# A minibinder against a Dyella peptidase A2 domain

The binder covered a mixed surface on a peptidase A2 domain-containing protein from Dyella: a glycine-rich stretch bearing a phenylalanine, a neighboring patch of aliphatic side chains, and a helix presenting histidine and lysine. All structures and binding effects described here were computed, and none was tested experimentally.

Target sequence, possibly one domain of the protein: MDYTSAITELLSQHGFRRFTMSHTIAGHLRLVGHLDGRRADIVLDTGAASTVVDLSYCRSEGIAVRDTGKLGFGGVEGRTPHLYALDDVRLTLDGLPIRSDGICVIDLIHINQKLMSRGADPIHAILGADVLRHHQAVIDYATQALFLKEEPA

Starting binder, 65 residues: SRRERLEREVRRIYREYAEEYDTDDVYVFLGEDGELPVFIFFGVPGRERFERRLREFLREFYREQ

In silico complex, binder last:
Amino acid sequence: MDYTSAITELLSQHGFRRFTMSHTIAGHLRLVGHLDGRRADIVLDTGAASTVVDLSYCRSEGIAVRDTGKLGFGGVEGRTPHLYALDDVRLTLDGLPIRSDGICVIDLIHINQKLMSRGADPIHAILGADVLRHHQAVIDYATQALFLKEEPA
Amino acid sequence: SRRERLEREVRRIYREYAEEYDTDDVYVFLGEDGELPVFIFFGVPGRERFERRLREFLREFYREQ
Repeated sequence: MDYTSAITELLSQHGFRRFTMSHTIAGHLRLVGHLDGRRADIVLDTGAASTVVDLSYCRSEGIAVRDTGKLGFGGVEGRTPHLYALDDVRLTLDGLPIRSDGICVIDLIHINQKLMSRGADPIHAILGADVLRHHQAVIDYATQALFLKEEPA
Repeated sequence: SRRERLEREVRRIYREYAEEYDTDDVYVFLGEDGELPVFIFFGVPGRERFERRLREFLREFYREQ
């Protein structure tokens, strides 16, 4: 049995699900998920403290967002990004319900414009460290796999 | 005001980071008094160093209370 098959078998025996990801031209790991049944292209970002969904995606899909009133720094200079939140939206990966610390919503137009300028498709969401911790994530770069424990901590 | 001073100093720290790493793929949202900021990074270097510097500043800023 090779190394990658052994990891998959071990993690499967311990209640983990395996999700295959793909690399973008920009070097990000991507996967497909759903927000209340709506398809979302997601990037895995271990550096993101929170899981984030694009504001324009929410608007176009009819997903209600709540303005938190918090203002921030980042993105396009001269514009102050606003922080929104999703209250009752279910994120799933291949049917597995995903636990977060609460989903943040910001306008990802700046990031998506940069991705498109590099030939990559735009993203709808960023899967952050909050989800990865809750699901005891394992990232296998050899097979581009994400393993998530089905019963979060 | 105190809130204006907070925003000014955080903006200074953010700009130093953004210039050092030549990036604008970082978002910082300040919480209410005593709350930790929300950070969103998109594939950028120096994340731990920036977070540490900002948390150290916030710790000192709120210690004045």

The binder had two helices and two strands, the first strand forming a backbone hydrogen bond with target Phe73. Each variant carried substitutions in the binder and was compared with the template, the best design up to that point.

(1) The first variant changed glutamate 7 to leucine, aspartate 24 to asparagine and tyrosine 27 to lysine. Glu7 had grazed target Phe73, Asp24 had made polar bonds to target Gly75, His110 and Lys114, and Tyr27 had rested against target Gly74, Gly75, Pro81 and Ile106. Incorporating the three was predicted to reduce affinity. The binder could no longer be placed reliably. Losing a salt bridge or putting a charge on a nonpolar surface might have been responsible, but the effects were not separable.

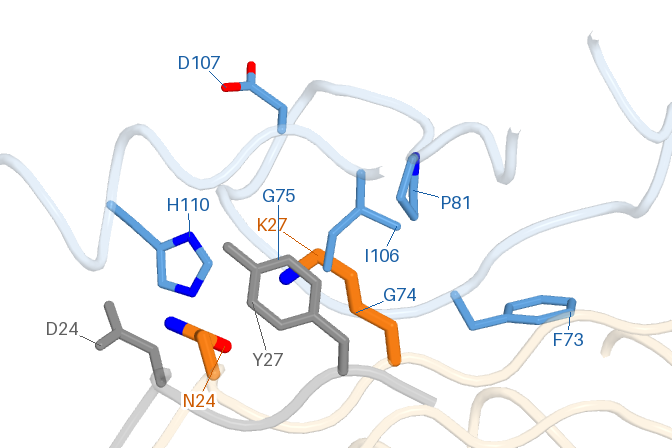
Tyrosine 27 to lysine and aspartate 24 to asparagine near target Gly75, Pro81 and His110, with old side chains gray, new ones orange and target residues blue. Dashes in these pictures mark polar contacts in a single prediction; the text goes by what most predictions agree on, which may be fewer bonds.

(2) Valine 26 was changed to histidine, tyrosine 27 to leucine and valine 38 to tryptophan. Val26 had brushed target Phe73 through Gly75, Tyr27 had lain beside the same glycines, and Val38 had just reached target Ser50 and Cys104. The predicted binding outlook was negative, and the binding mode became uncertain. Tyr27 had now been replaced in two weaker variants, which suggested a role for its ring without isolating one.

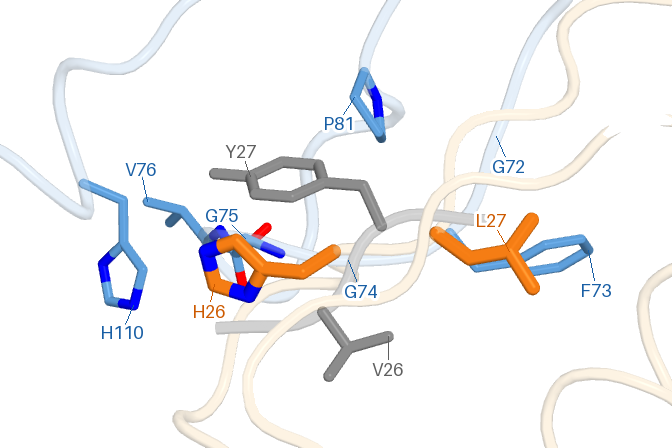
Tyrosine 27 to leucine and valine 26 to histidine, overlaid on the template's pose near target Phe73, Gly74 and Pro81.

(3) Proline 45, a loop residue with no persistent target contact, was changed to glutamate. The modeled complex appeared about as stable as the template's. Glu45 also found no partner, which probably explained the tolerance. Elsewhere, binder Glu7 met target Leu71.

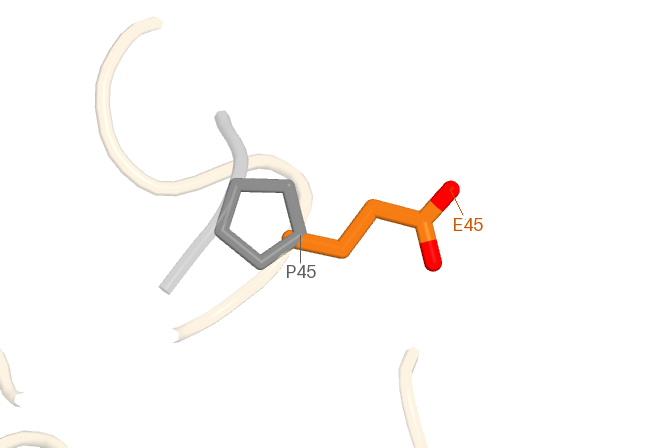
Proline 45 to glutamate, with no target residue near enough to be drawn.

(4) Tyrosine 14 was changed to alanine in the first helix, where the ring had leaned on target Phe73 and Gly74. The variant showed essentially unchanged predicted binding. Ala14 only skimmed Phe73, while binder Asp24 lost touch with target His110 and binder Tyr27 with target Pro81. The ring and these contacts seemed dispensable, perhaps because other binder residues still surrounded Phe73.

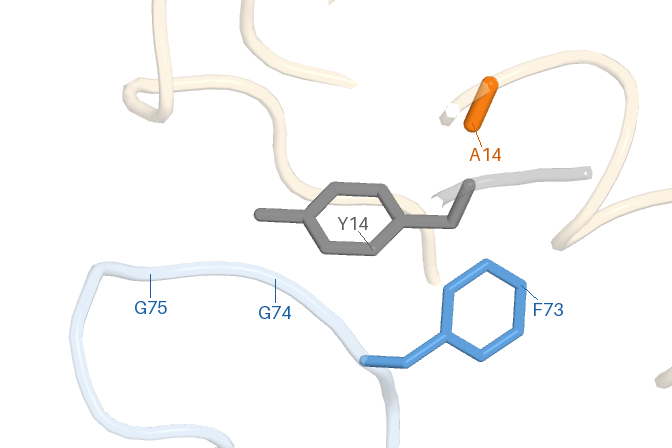
Tyrosine 14 to alanine beside target Phe73, Gly74 and Gly75.

(5) Arginine 47, in the second helix, was changed to alanine. It had touched target Gly47 and hydrogen-bonded to its backbone. Incorporating alanine was expected to leave affinity about the same. The new residue made no lasting contact, and binder Glu7 again reached target Leu71. A hydrogen bond from a long, flexible side chain often gains little over bonding to water, as may have been the case here.

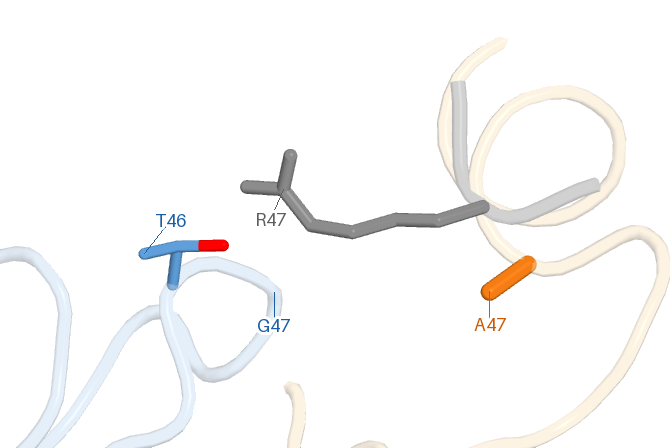
Arginine 47 to alanine near target Thr46 and Gly47.

(6) Phenylalanine 42 was changed to arginine. This loop residue had nestled among target His28, Val43, Ile111, Leu115, Ile123 and Ile126. The computed binding outlook was neutral. Arg42 kept contact with Ile111 and formed a salt bridge with target Asp45, while binder Glu7 and Leu30 reached target Leu71 and binder Asp25 lay less closely against target Lys114. The new ion pair may have offset the lost hydrophobic burial.

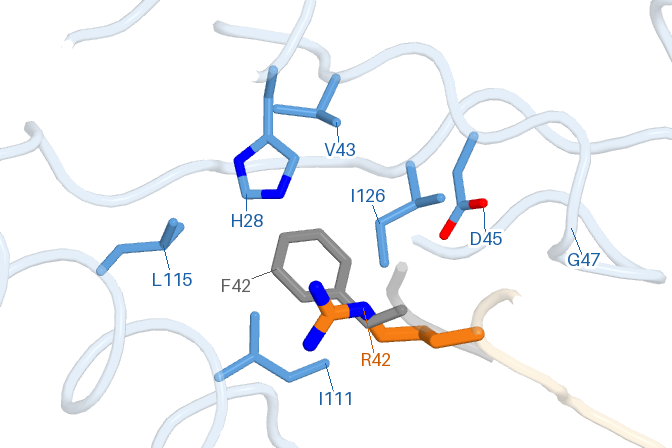
Phenylalanine 42 to arginine among target His28, Asp45 and Ile111.

(7) Valine 10 was changed to threonine, valine 28 to leucine and leucine 30 to asparagine. All three had engaged target Phe73, Val28 through a backbone hydrogen bond and the others through packing. The predicted complex appeared less stable than the template's and had no well-defined geometry. Two polar side chains beside an aromatic ring were a plausible cause, although leucine might also have disturbed the strand pairing.

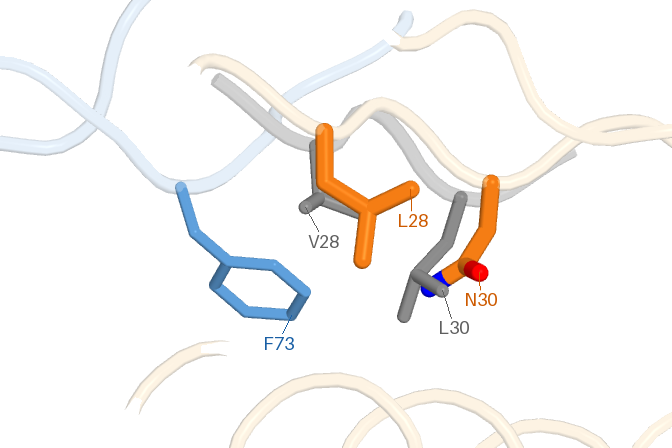
Valine 28 to leucine and leucine 30 to asparagine beside target Phe73.

(8) Phenylalanine 29 was changed to glycine in the first strand, where it had fitted against target Gly72, Pro81, His82, Leu83 and Ile106. The variant showed poorer predicted binding, and its position on the target was unresolved. Glycine presumably left this pocket empty and loosened the strand that paired with the target.

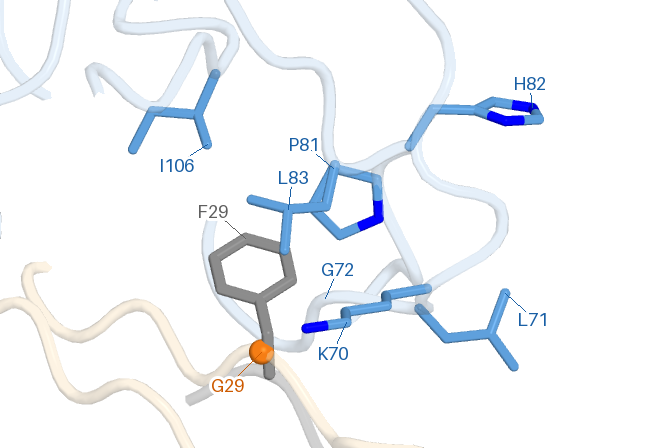
Phenylalanine 29 to glycine amid target Gly72, Pro81, Leu83 and Ile106.

(9) Arginine 11, which had lain against target Phe73, was changed to lysine. Incorporating lysine was predicted not to alter affinity appreciably. Lys11 kept the contact, probably because both residues offer an aliphatic stem ending in a positive charge.

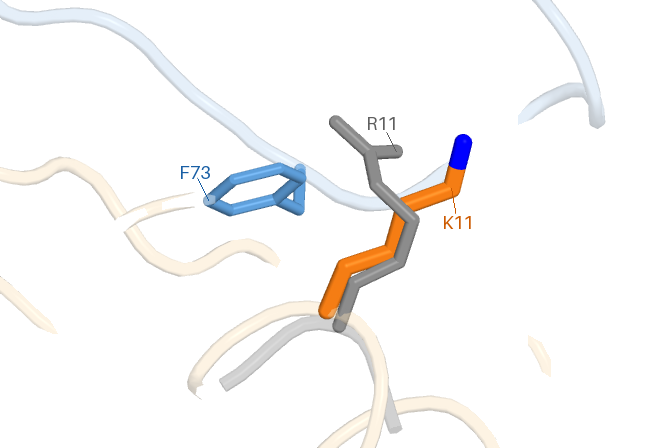
Arginine 11 to lysine next to target Phe73.

(10) Isoleucine 40 was changed to threonine in the second strand, where it had pressed against target Val52 and Ile106. The predicted binding outlook was strongly positive, and this variant became the template. Thr40 itself only brushed target Gly47 and Ala48, but its neighbors took over the hydrophobic patch. Binder Phe39 now covered target Ser50, Val52, Leu83, Cys104 and Ile106, and binder Phe41 met target Val52, Leu108, Ile111 and Ile126. Binder Phe29 and Pro37 also reached target Lys70, while a few contacts lapsed, including the backbone bond from binder Asp24 to target Gly75. Threonine, polar yet well suited to strands, apparently favored a repositioning that let two aromatic rings occupy the region isoleucine had held.

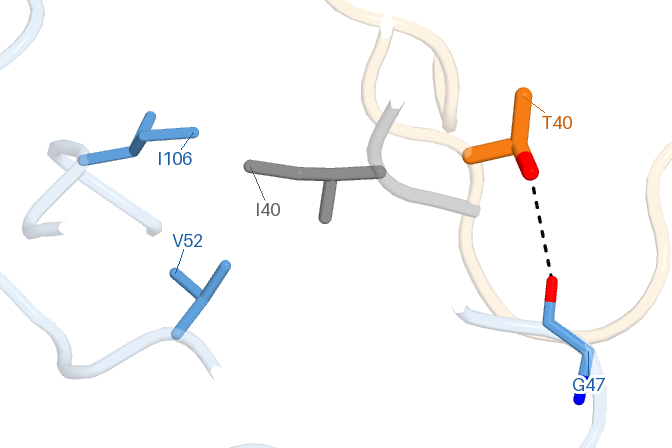
Isoleucine 40 to threonine near target Gly47, Val52 and Ile106.

(11) On the Thr40 template, arginine 11 was changed to isoleucine, phenylalanine 29 to glycine and phenylalanine 39 to tyrosine. Arg11 had touched target Phe73, and both rings had bordered target Leu83 and Ile106. The modeled complex appeared far less stable than the template's, with no dependable binding mode. Gly29 had been harmful alone and could have sufficed, leaving the other two substitutions unjudged.

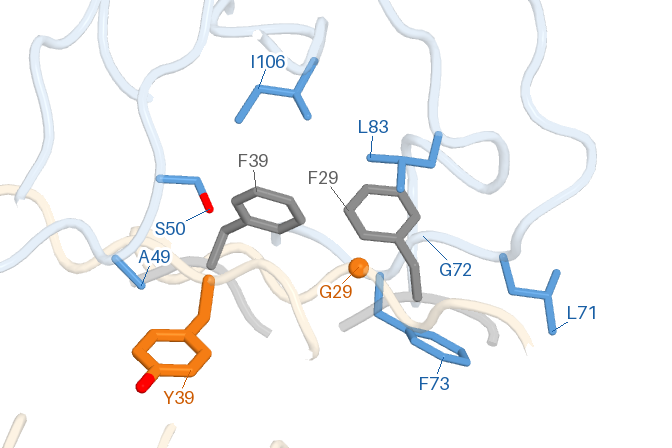
Phenylalanine 29 to glycine and phenylalanine 39 to tyrosine near target Ser50, Leu83 and Ile106.

(12) Phenylalanine 29 was changed to glutamine, and phenylalanines 39 and 41 to leucine. Together these rings had spanned the target from Gly72 and Leu83 across Val52 and Ile106 to Ile111 and Ile126. The variant showed much poorer predicted binding and could not be positioned with confidence. Smaller or more polar side chains probably covered this surface badly, though their individual shares were unknown.

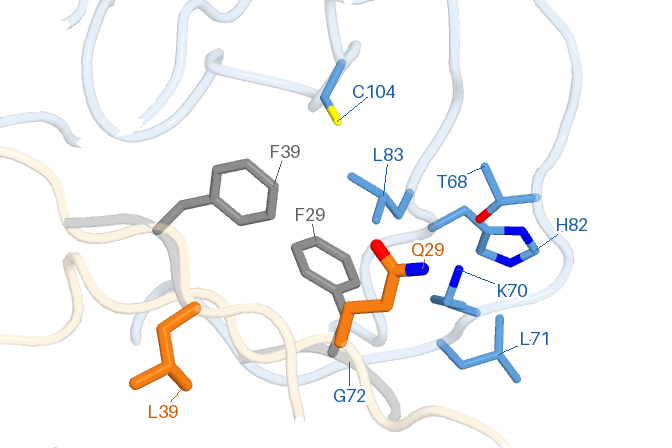
Phenylalanine 29 to glutamine and phenylalanine 39 to leucine, superposed on the template's pose near target Gly72, Leu83 and Cys104.

(13) Tyrosine 14 was changed to arginine, leucine 36 to isoleucine and phenylalanine 50 to leucine. Only Tyr14 had made sustained contact with the target, at Phe73 and Gly74. Incorporating the three was predicted to boost affinity greatly, and the variant became the template. Arg14 retained both contacts and added a hydrogen bond to the backbone of target Gly75, while Ile36 and Leu50 remained off the interface. Binder Glu7 settled against target Leu71 and Phe73, and binder Phe29 exchanged target Lys70 for Thr80. The salt bridge from binder Asp24 to target Lys114 was lost, as was the contact of binder Tyr27 with target Pro81. Arginine suits the accessible carbonyls of a glycine-rich loop, but the other substitutions might have helped through the binder's own fold, so none could be credited alone.

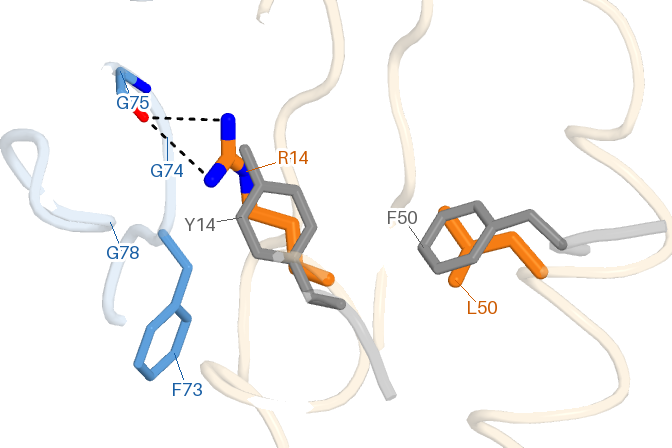
Tyrosine 14 to arginine and phenylalanine 50 to leucine, with target Phe73, Gly74 and Gly75.

(14) On this template, arginines 11 and 14 were changed to leucine and phenylalanine 42 to threonine. Arg11 had touched target Phe73 near the like charge of target Arg79, Arg14 had bonded to target Gly75, and Phe42 had contacted target His28, Asp45 and Ile111. The computed binding outlook was strongly negative, and no trustworthy arrangement emerged. Any relief of charge repulsion may have been outweighed by losing the Arg14 hydrogen bond or shortening residue 42.

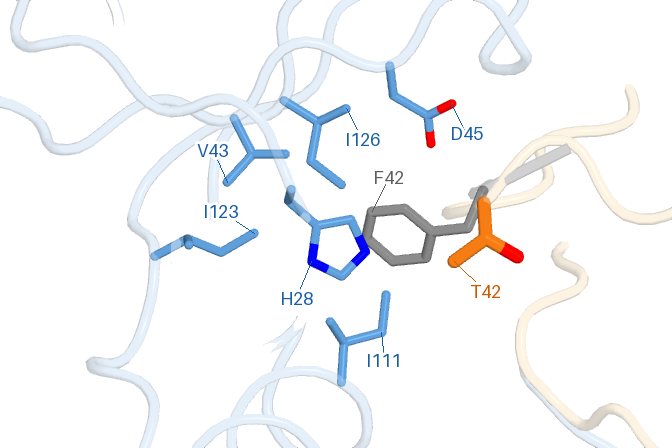
Phenylalanine 42 to threonine among target His28, Asp45 and Ile111.

(15) Phenylalanine 29, now set against target Gly72, Thr80, His82, Leu83 and Ile106, was changed to leucine. The predicted complex appeared much less stable than the template's, and the binder's placement was doubtful. Together with the glycine result, this implied that the pocket needed the size and flat shape of the ring as well as its hydrophobicity.

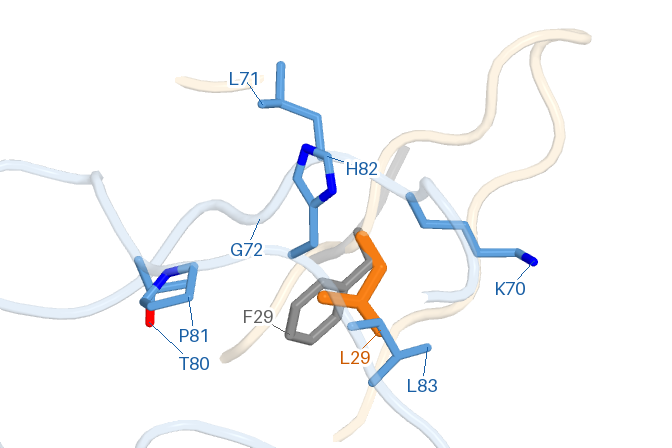
Phenylalanine 29 to leucine, laid over the template's pose near target Gly72, His82 and Leu83.

(16) Glutamate 64, in the second helix and without regular target contact, was changed to arginine. The variant showed practically unchanged predicted binding, and the template was kept. Arg64 likewise stayed clear of the target, so the charge reversal probably had little to act on.

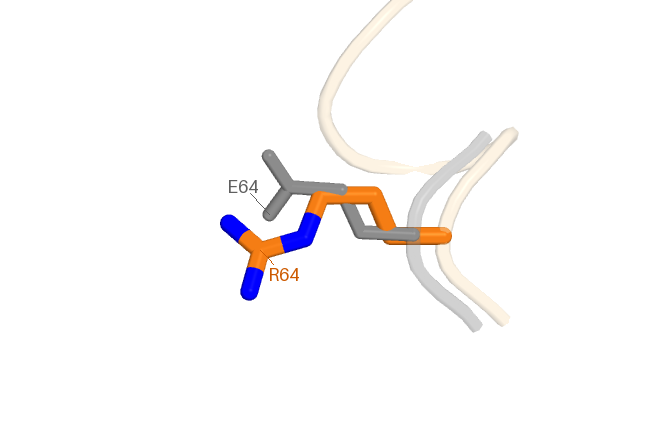
Glutamate 64 to arginine, with no target residue close enough to appear.

The best design was variant 13, which carried Arg14, Ile36, Thr40 and Leu50. It was predicted to bind far better than the starting binder, through a confidently modeled interface.

Final binder: SRRERLEREVRRIRREYAEEYDTDDVYVFLGEDGEIPVFTFFGVPGRERLERRLREFLREFYREQ

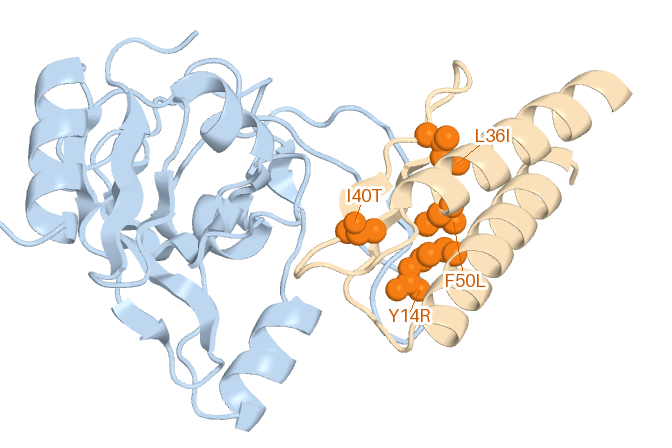
The final complex, with the target pale blue, the binder pale orange and side chains that differ from the start as orange spheres.

The predictions favored a binder whose first strand paired, through the backbones of Val28 and Leu30, with target Phe73 and Leu71, and whose Phe29 filled the adjoining pocket. Binder Phe39 and Phe41 covered the hydrophobic patch around target Val52, an arrangement favored when threonine rather than isoleucine lay between them. With less certainty, the models favored nonpolar residues at binder positions 10 and 30 around target Phe73, tyrosine at 27, and arginine at 14 to reach the target's glycine-rich loop. Binder Asp24, Asp25 and Glu35 supplied polar contacts to target His110, Lys114 and Lys70, respectively. Position 11 accepted lysine and position 42 arginine, while positions 45, 47 and 64 tolerated the substitutions tried. The clearest change to avoid was shrinking Phe29, even to leucine, followed by replacing several aromatic or Phe73-facing residues at once.